Our target was a YwqK family antitoxin from a toxin-antitoxin system of Helicobacter bilis, possibly just one domain of it. The site spanned helices, strands and loops, with many acidic side chains and a few hydrophobic ones.

The target sequence: MLLKSVLMGFLSFSILHADTLKECKTEADKISGCVVKEYDENGKLMAEIPYLNDLFHGDMKYYTEDKKLLALVKAENGKIISSKCFDDKVLTDKDLTEIRREDINIEQEINYLKEICLSNDSK

The starting binder, an antibody Fv: VH: EVQLVESGGGLVQPGGSLRLSCAASGFTIRNYSIHWVRQAPGKGLEWVAVVSGYDGSTNYADSVKGRFTISADTSKNTAYLQMNSLRAEDTAVYYCSRLVQKHLSNRNYWGQGTLVTVSS VL: DIQMTQSPSSLSASVGDRVTITCRASQDIRYYLAWYQQKPGKAPKLLIYSASFLQSGVPSRFSGSRSGTDFTLTISSLQPEDFATYYCQQLYTGSKPKTFGQGTKVEIK

Computed backbone of the complex, before any changes:
Amino acid sequence: MLLKSVLMGFLSFSILHADTLKECKTEADKISGCVVKEYDENGKLMAEIPYLNDLFHGDMKYYTEDKKLLALVKAENGKIISSKCFDDKVLTDKDLTEIRREDINIEQEINYLKEICLSNDSK
Amino acid sequence: EVQLVESGGGLVQPGGSLRLSCAASGFTIRNYSIHWVRQAPGKGLEWVAVVSGYDGSTNYADSVKGRFTISADTSKNTAYLQMNSLRAEDTAVYYCSRLVQKHLSNRNYWGQGTLVTVSS
Amino acid sequence: DIQMTQSPSSLSASVGDRVTITCRASQDIRYYLAWYQQKPGKAPKLLIYSASFLQSGVPSRFSGSRSGTDFTLTISSLQPEDFATYYCQQLYTGSKPKTFGQGTKVEIK
């Protein structure tokens, strides 16, 4: 009468499985969790945008053409928690509005981030 | 919920003018492009024009350039299509749409359409 | 302007058939292509965006693929509710007009 509780003991297995997000192939995948990957004309990865419950959720990563991290935007349940360039310069609300535009493509978005994050702003 | 509602269609003489409205709800057009697409009776879909809700930039199909003007009023969350010098070949159902741009916001929405008939 | 050449212009098929519709772009548009279904008197309904992403609420019998400038919509097992006209549209950001293919009417026998 004891302990059939052993059969439920792999809650950690579920946690481990959640650490490996697959690439999104359908809209339905965005509910269960996946990463949208954006590529340039040469097939190089430019952005990784994680989703859960059809909302941005996790680390949104933006890359230069040579595969170096350009910016990191953290989201939870569709809300931006933090946003910064690779060198920890914080993105402004205006910057976030510019990269969330739906009337531009990923290359234009990356070019804006390069202007913000790679500029030699000595001020 | 996201909705787009067209209005302003009707019967007009050749050479006349109409102004179509596209009222958006459930999202702000400031972050999107709004497109007009038309369909003549028994014909396929034809893209007409686009306006960016962000910066007001526009583009037009060659068939309407110089006669149609698209605009956005973000304070009213509404896009407009001013149609001048109308011709019989402009007779169509006119849809406004928020077309899929990129993976960040990937929902495409269409209005129900408004009929424009250009006839003497 | 980017021209989208869609074929066939019409087809007839039986329930359960595999149906394939193609669009060819006049230049490289990468994966910026959408597929729509339109029934008489209704606005177009998005099926596939970004060449291969299935829209929410669309049955899994619909799929899209790309090979270079050739794009394919496949219905793996045609159902009675799939009789409609299908359109592709290029949404390439370097293109000013966002042109449509001419349409494919699918008729159920």

Everything said here about structures and binding was computed, and none of it was measured. I'll label binder residues heavy or light, numbered sequentially along each chain, and unlabelled residues belong to the target. Each mutant was made from the best design so far, the parent sequence.

## Mutant 1

We began with heavy K102R + L104I + N106L and light Y31G. Heavy K102 formed a salt bridge with E109 and hydrogen bonds to the I99 and R101 backbones. Heavy L104 lay against I49 and F56, heavy N106 bonded to E27, and light Y31 to E38.

The prediction was a poorer binder than the parent sequence. No reliable pose emerged, so contacts could not tell us why.

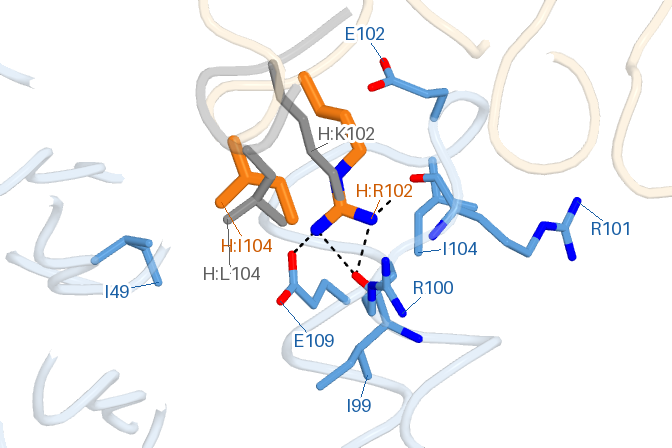
Heavy K102R + L104I near I49, I99, R101 and E109, with old side chains gray, new ones orange and target residues blue. Each close-up shows one of several predicted models, with close polar atoms joined by dashes; the description keeps to bonds found in a majority of the models.

## Mutant 2

Next came heavy N31K + H103Y. Heavy N31 shared a backbone hydrogen bond with E102, while heavy H103, in CDR-H3, rested on V36 and E38.

This was modelled as far tighter, and became the parent sequence. Heavy K31 added a backbone bond to D103. Heavy Y103 packed against I49 and F56 and hydrogen-bonded to E109. Tyrosine plausibly suited a hydrophobic patch with an acidic edge, though the two edits were not separated.

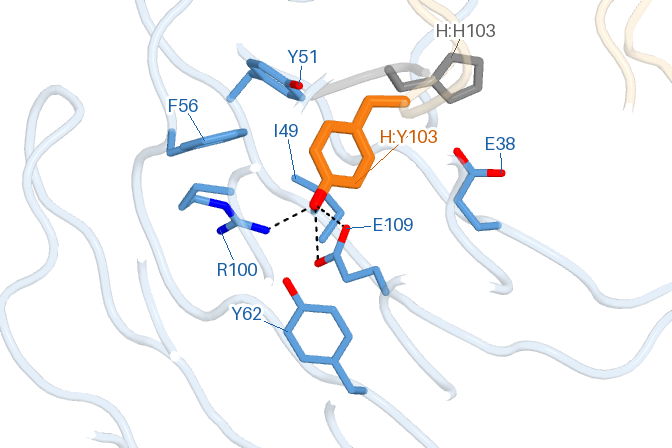
Heavy H103Y among E38, I49, F56, Y62 and E109.

## Mutant 3

Consider heavy Y32F + S52G + R107T and light Y32I. Heavy Y32 leaned on E102, heavy S52 hydrogen-bonded to D103, and heavy R107 paired with D54. Light Y32 only grazed E38 and I106.

The computed result was a much worse binder, without a dependable pose. Removing polar partners for the target's acids may have contributed.

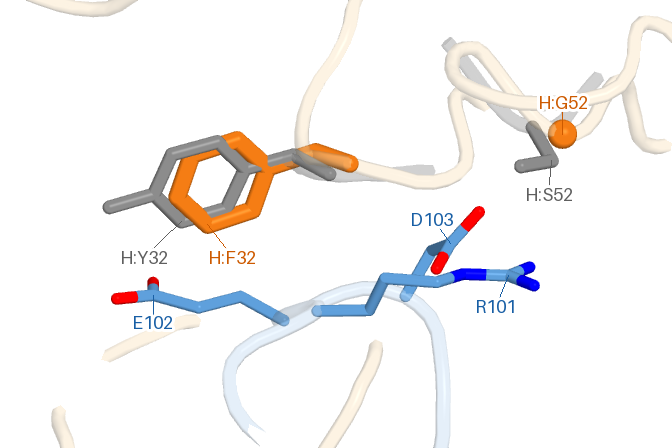
Heavy Y32F + S52G beside R101, E102 and D103.

## Mutant 4

Heavy K31S + Y54H changed the lysine whose backbone held E102 and D103, and a CDR-H2 tyrosine that covered T97, E98 and R101 while bonding to E98.

Predicted affinity decreased. Heavy H54 kept the E98 bond but packed only against R101, and heavy S31 lost the D103 bond. Both smaller residues engaged less of the target, which could explain the drop.

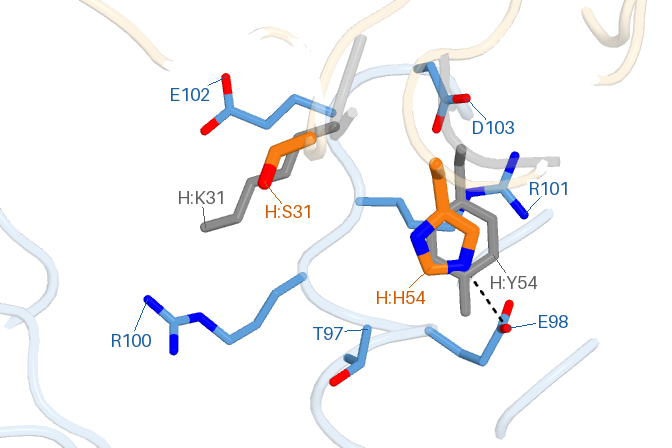
Heavy K31S + Y54H with T97, E98, R101, E102 and D103.

## Mutant 5

Heavy Q101Y + L104Q + S105Y + N106F rewrote much of CDR-H3. Heavy Q101 bonded to the D103 backbone, heavy L104 sat on V36, heavy S105 brushed E27 and K30, and heavy N106 held E27 through its backbone.

In the model, this seemed to hurt binding badly. The pose shifted, and although heavy Q104 still met V36, heavy Y101 and F106 found no stable partners. Three new rings may have been too bulky here.

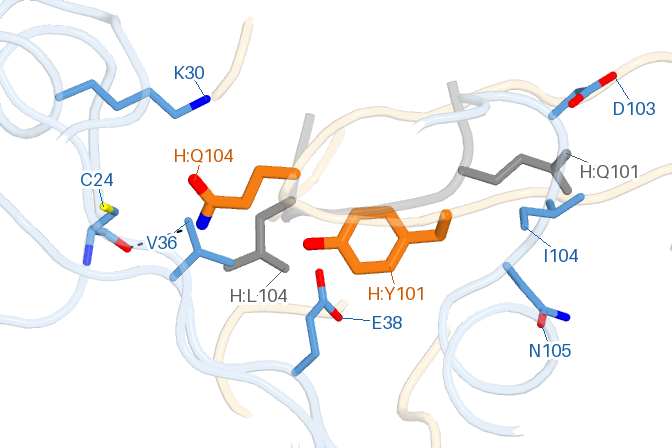
Heavy Q101Y + L104Q near V36, D103 and N105.

## Mutant 6

Then came heavy K31N + Q101Y + N106F and light T93D. The old heavy residues hydrogen-bonded to the E102–D103 stretch and to E27, while light T93 skimmed N105.

The prediction made this likely a far poorer binder. All four new residues made only glancing contact. The lost hydrogen bonds offered a reasonable explanation, without singling out an edit.

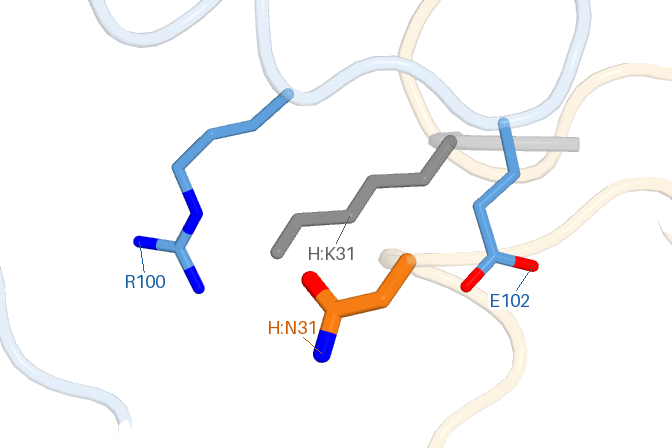
Heavy K31N beside R100 and E102.

## Mutant 7

Heavy V100I + K102F replaced a valine that hardly reached E102, and the lysine linking E109 with the I99 and R101 backbones.

Modelled binding was far looser, and the complex could not be placed confidently. I suspect the loss of lysine's charge and hydrogen-bond donors, but the valine changed too.

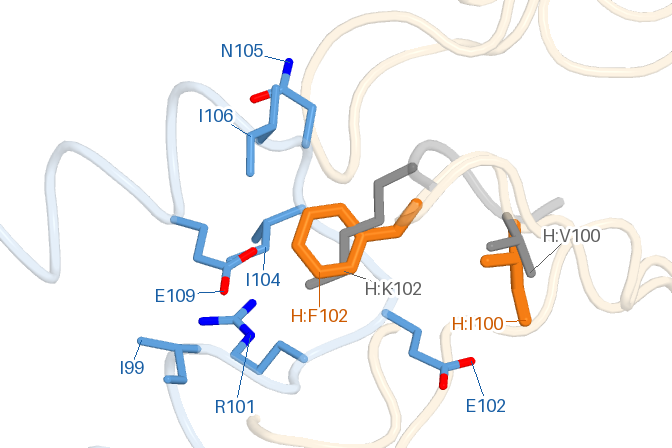
Heavy V100I + K102F with I99, R101, E102 and E109.

## Mutant 8

Heavy S105A came with light F53L. The serine lightly touched E27 and K30, and the CDR-L2 phenylalanine lay on K25.

This was predicted to be a worse binder. Heavy A105 behaved much like serine, while light L53 scarcely reached K25. Losing the ring's broad surface may have mattered, although contacts elsewhere also rearranged.

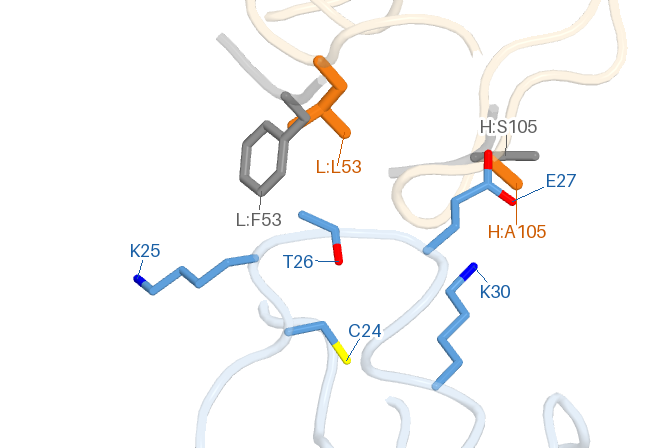
Heavy S105A and light F53L around K25, T26, E27 and K30.

## Mutant 9

Light G94A + S95T took us to CDR-L3. Light G94 just brushed Q108, and light S95 had no lasting contact.

The pair seemed to help computed binding, and was carried forward. Light A94 now packed against I104, while light T95 still lacked a partner. The added methyl at light 94 may have supplied useful packing, though either edit could have steadied the loop.

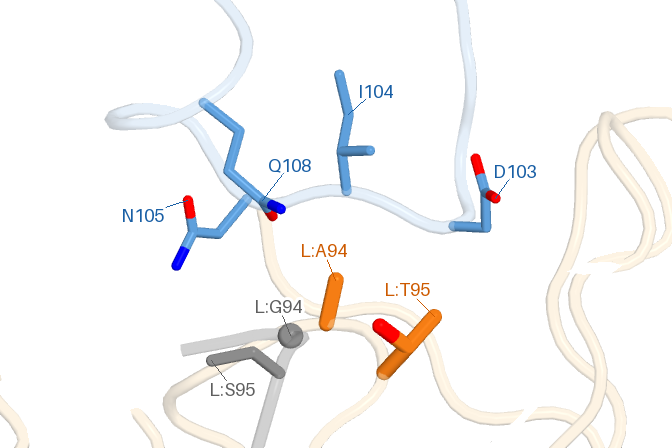
Light G94A + S95T near I104, N105 and Q108.

## Mutant 10

Heavy S33N + S52Y enlarged two serines facing D103. Heavy S33 touched it faintly, and heavy S52 hydrogen-bonded to it.

Expected affinity decreased sharply, and there was no trustworthy pose to inspect. Crowding around D103 was one possible cause.

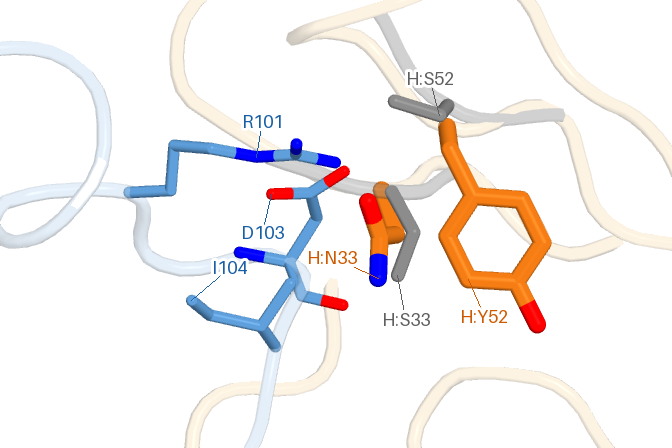
Heavy S33N + S52Y, laid onto the earlier design's pose, beside R101, D103 and I104.

## Mutant 11

Now take heavy K31N with light Y92F. Heavy K31 made its two backbone bonds close to the like-charged R100. Light Y92 hydrogen-bonded to E107 and, through its backbone, to N105.

The model suggested a poorer binder than the parent sequence. Heavy N31 kept both backbone bonds, whereas light F92 kept neither of its bonds. That pointed toward the missing hydroxyl, without proving it.

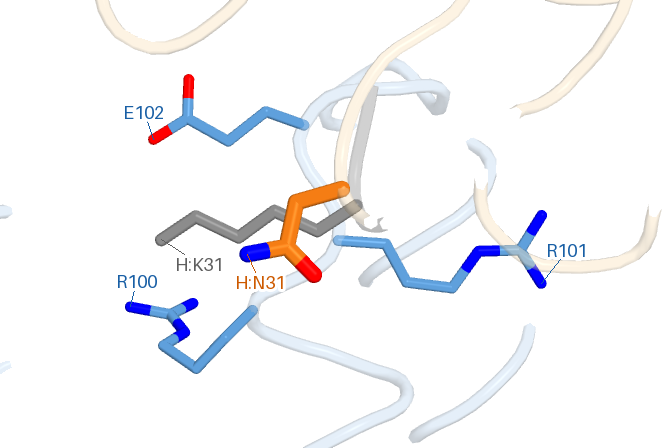
Heavy K31N with R100, R101 and E102.

## Mutant 12

Heavy R107S and light R30Y exchanged two arginines. Heavy R107 by now formed a salt bridge with E102, and light R30 formed one with E107 while lying against D40 and E41.

This came out as probably much looser in the prediction. Light Y30 preserved the packing, but both salt bridges disappeared, as did the backbone bonds of heavy K31. Packing apparently could not replace positive charge on this acidic surface.

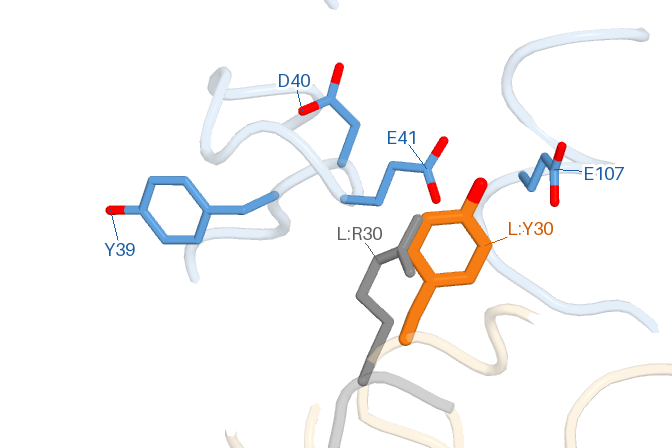
Light R30Y among Y39, D40, E41 and E107.

## Mutant 13

Heavy Y103H and light A94G restored two starting residues. The tyrosine had contacted I49, F56 and E109, with backbone bonds to K30 and E38, and the alanine had rested on I104.

We got a far worse predicted binder. Heavy H103 retained only the I49 packing, and light G94 let go of I104. This fitted the earlier gains, though again two positions changed together.

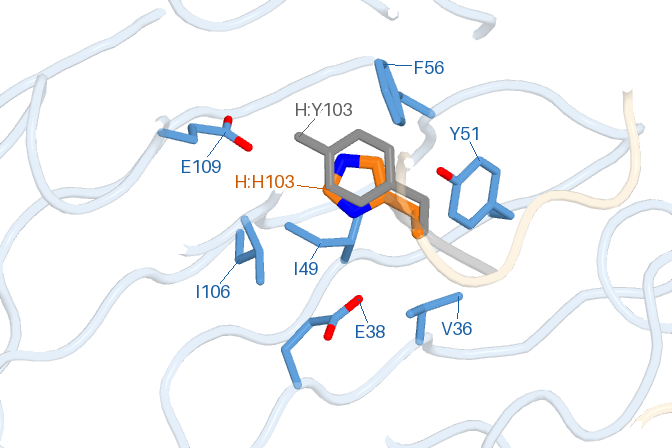
Heavy Y103H near E38, I49, F56 and E109.

## Mutant 14

Heavy L104N and light Y49N introduced two asparagines. Heavy L104 sat on V36 with a backbone bond to K30, and light Y49, in the framework, packed against and hydrogen-bonded to E27.

Predicted affinity increased, and both edits joined the parent sequence. Local contacts did not explain this, since both asparagines touched less. Elsewhere, heavy K102 gained packing with I106, and light F53 with C24 and E27, so the neighbours may have settled more closely.

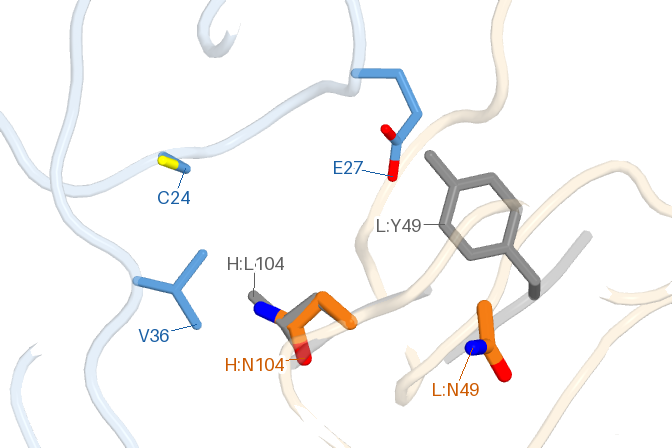
Heavy L104N and light Y49N with C24, E27 and V36.

## Mutant 15

Next were heavy K31R + N106G and light T93S + A94L. Heavy K31 held E102 and D103, and heavy N106 engaged E27 by both backbone and side chain. Light T93 grazed N105, and light A94 now only skimmed D103, I104 and Q108.

The set seemed to help modelled binding, and all four edits were kept. Heavy R31 and G106 preserved the backbone bonds, light S93 made no steady contact, and light L94 packed against N105 and Q108. Heavy Y103 also gained a bond to Y62. Leucine's longer reach was a plausible contributor.

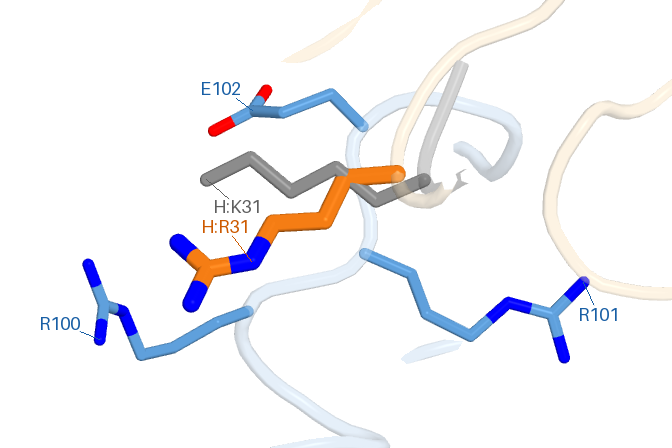
Heavy K31R beside R100, R101 and E102.

## Mutant 16

Heavy R31Y + G106Y placed tyrosines at two positions that bonded through their backbones, the first to E102 and D103, the second to E27.

The calculation indicated a much poorer binder. Heavy Y31 kept its bonds and packed against R100, while heavy Y106 traded its E27 bond for packing. As with phenylalanine earlier, a ring at heavy 106 may have displaced the backbone.

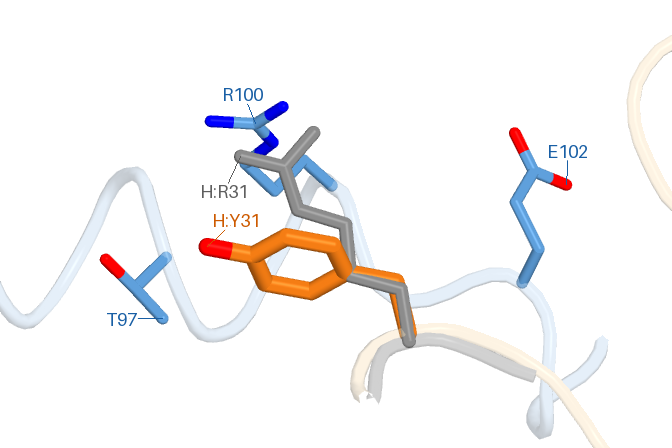
Heavy R31Y near T97, R100 and E102.

## Mutant 17

Heavy S33N + V100I enlarged two residues that now packed against D103 and E102, respectively.

Binding was predicted to be looser than for the parent sequence. Heavy N33 gained a hydrogen bond to the D103 backbone, but heavy I100 hardly met E102. Perhaps the new bond could not offset a less comfortable fit.

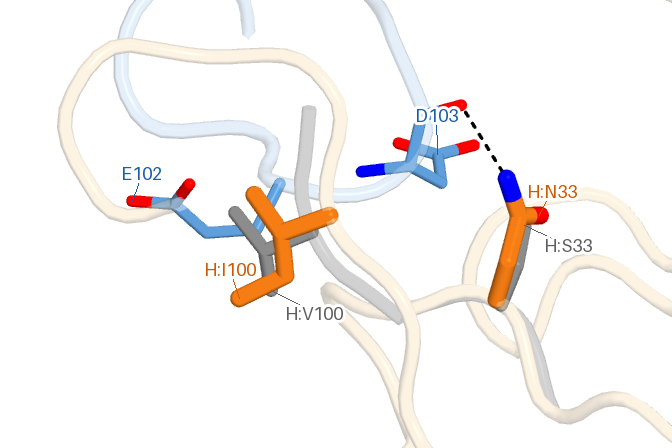
Heavy S33N + V100I with E102 and D103.

## The design and its lessons

The best design was mutant 15, predicted to bind far better than the start. It carried heavy N31R + H103Y + L104N + N106G and light Y49N + T93S + G94L + S95T.

Its sequence: VH: EVQLVESGGGLVQPGGSLRLSCAASGFTIRRYSIHWVRQAPGKGLEWVAVVSGYDGSTNYADSVKGRFTISADTSKNTAYLQMNSLRAEDTAVYYCSRLVQKYNSGRNYWGQGTLVTVSS VL: DIQMTQSPSSLSASVGDRVTITCRASQDIRYYLAWYQQKPGKAPKLLINSASFLQSGVPSRFSGSRSGTDFTLTISSLQPEDFATYYCQQLYSLTKPKTFGQGTKVEIK

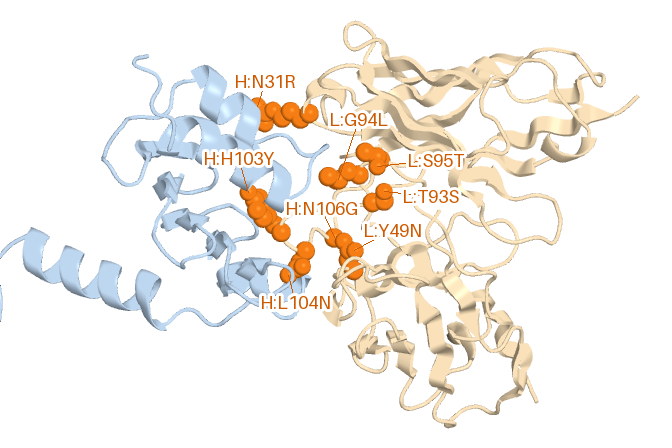
The final complex, with the target pale blue, the binder pale orange and side chains that differ from the start as orange spheres.

So what did this target want? Edits always came in groups, so each preference is an inference. At the centre, the predictions favored lysine at heavy 102, serving E109 and the I99 and R101 backbones, and tyrosine at heavy 103, with its ring on I49 and F56 and its hydroxyl toward Y62 and E109. Around them, they favored arginines at heavy 107 and light 30 to meet the target's acids, aromatic rings at heavy 54 and light 53, and tyrosine at light 92.

They also favored a long basic residue at heavy 31, despite nearby R100, and an aliphatic side chain at light 94. Small residues suited heavy 33 and 52 beside D103, and glycine or asparagine at heavy 106 kept the backbone bond to E27. Asparagines at heavy 104 and light 49 were preferred as a pair, even with fewer direct contacts.

The changes to avoid, on these predictions, were removing the positive charges that faced acids, crowding D103, and putting aromatic rings at heavy 101, 102 or 106.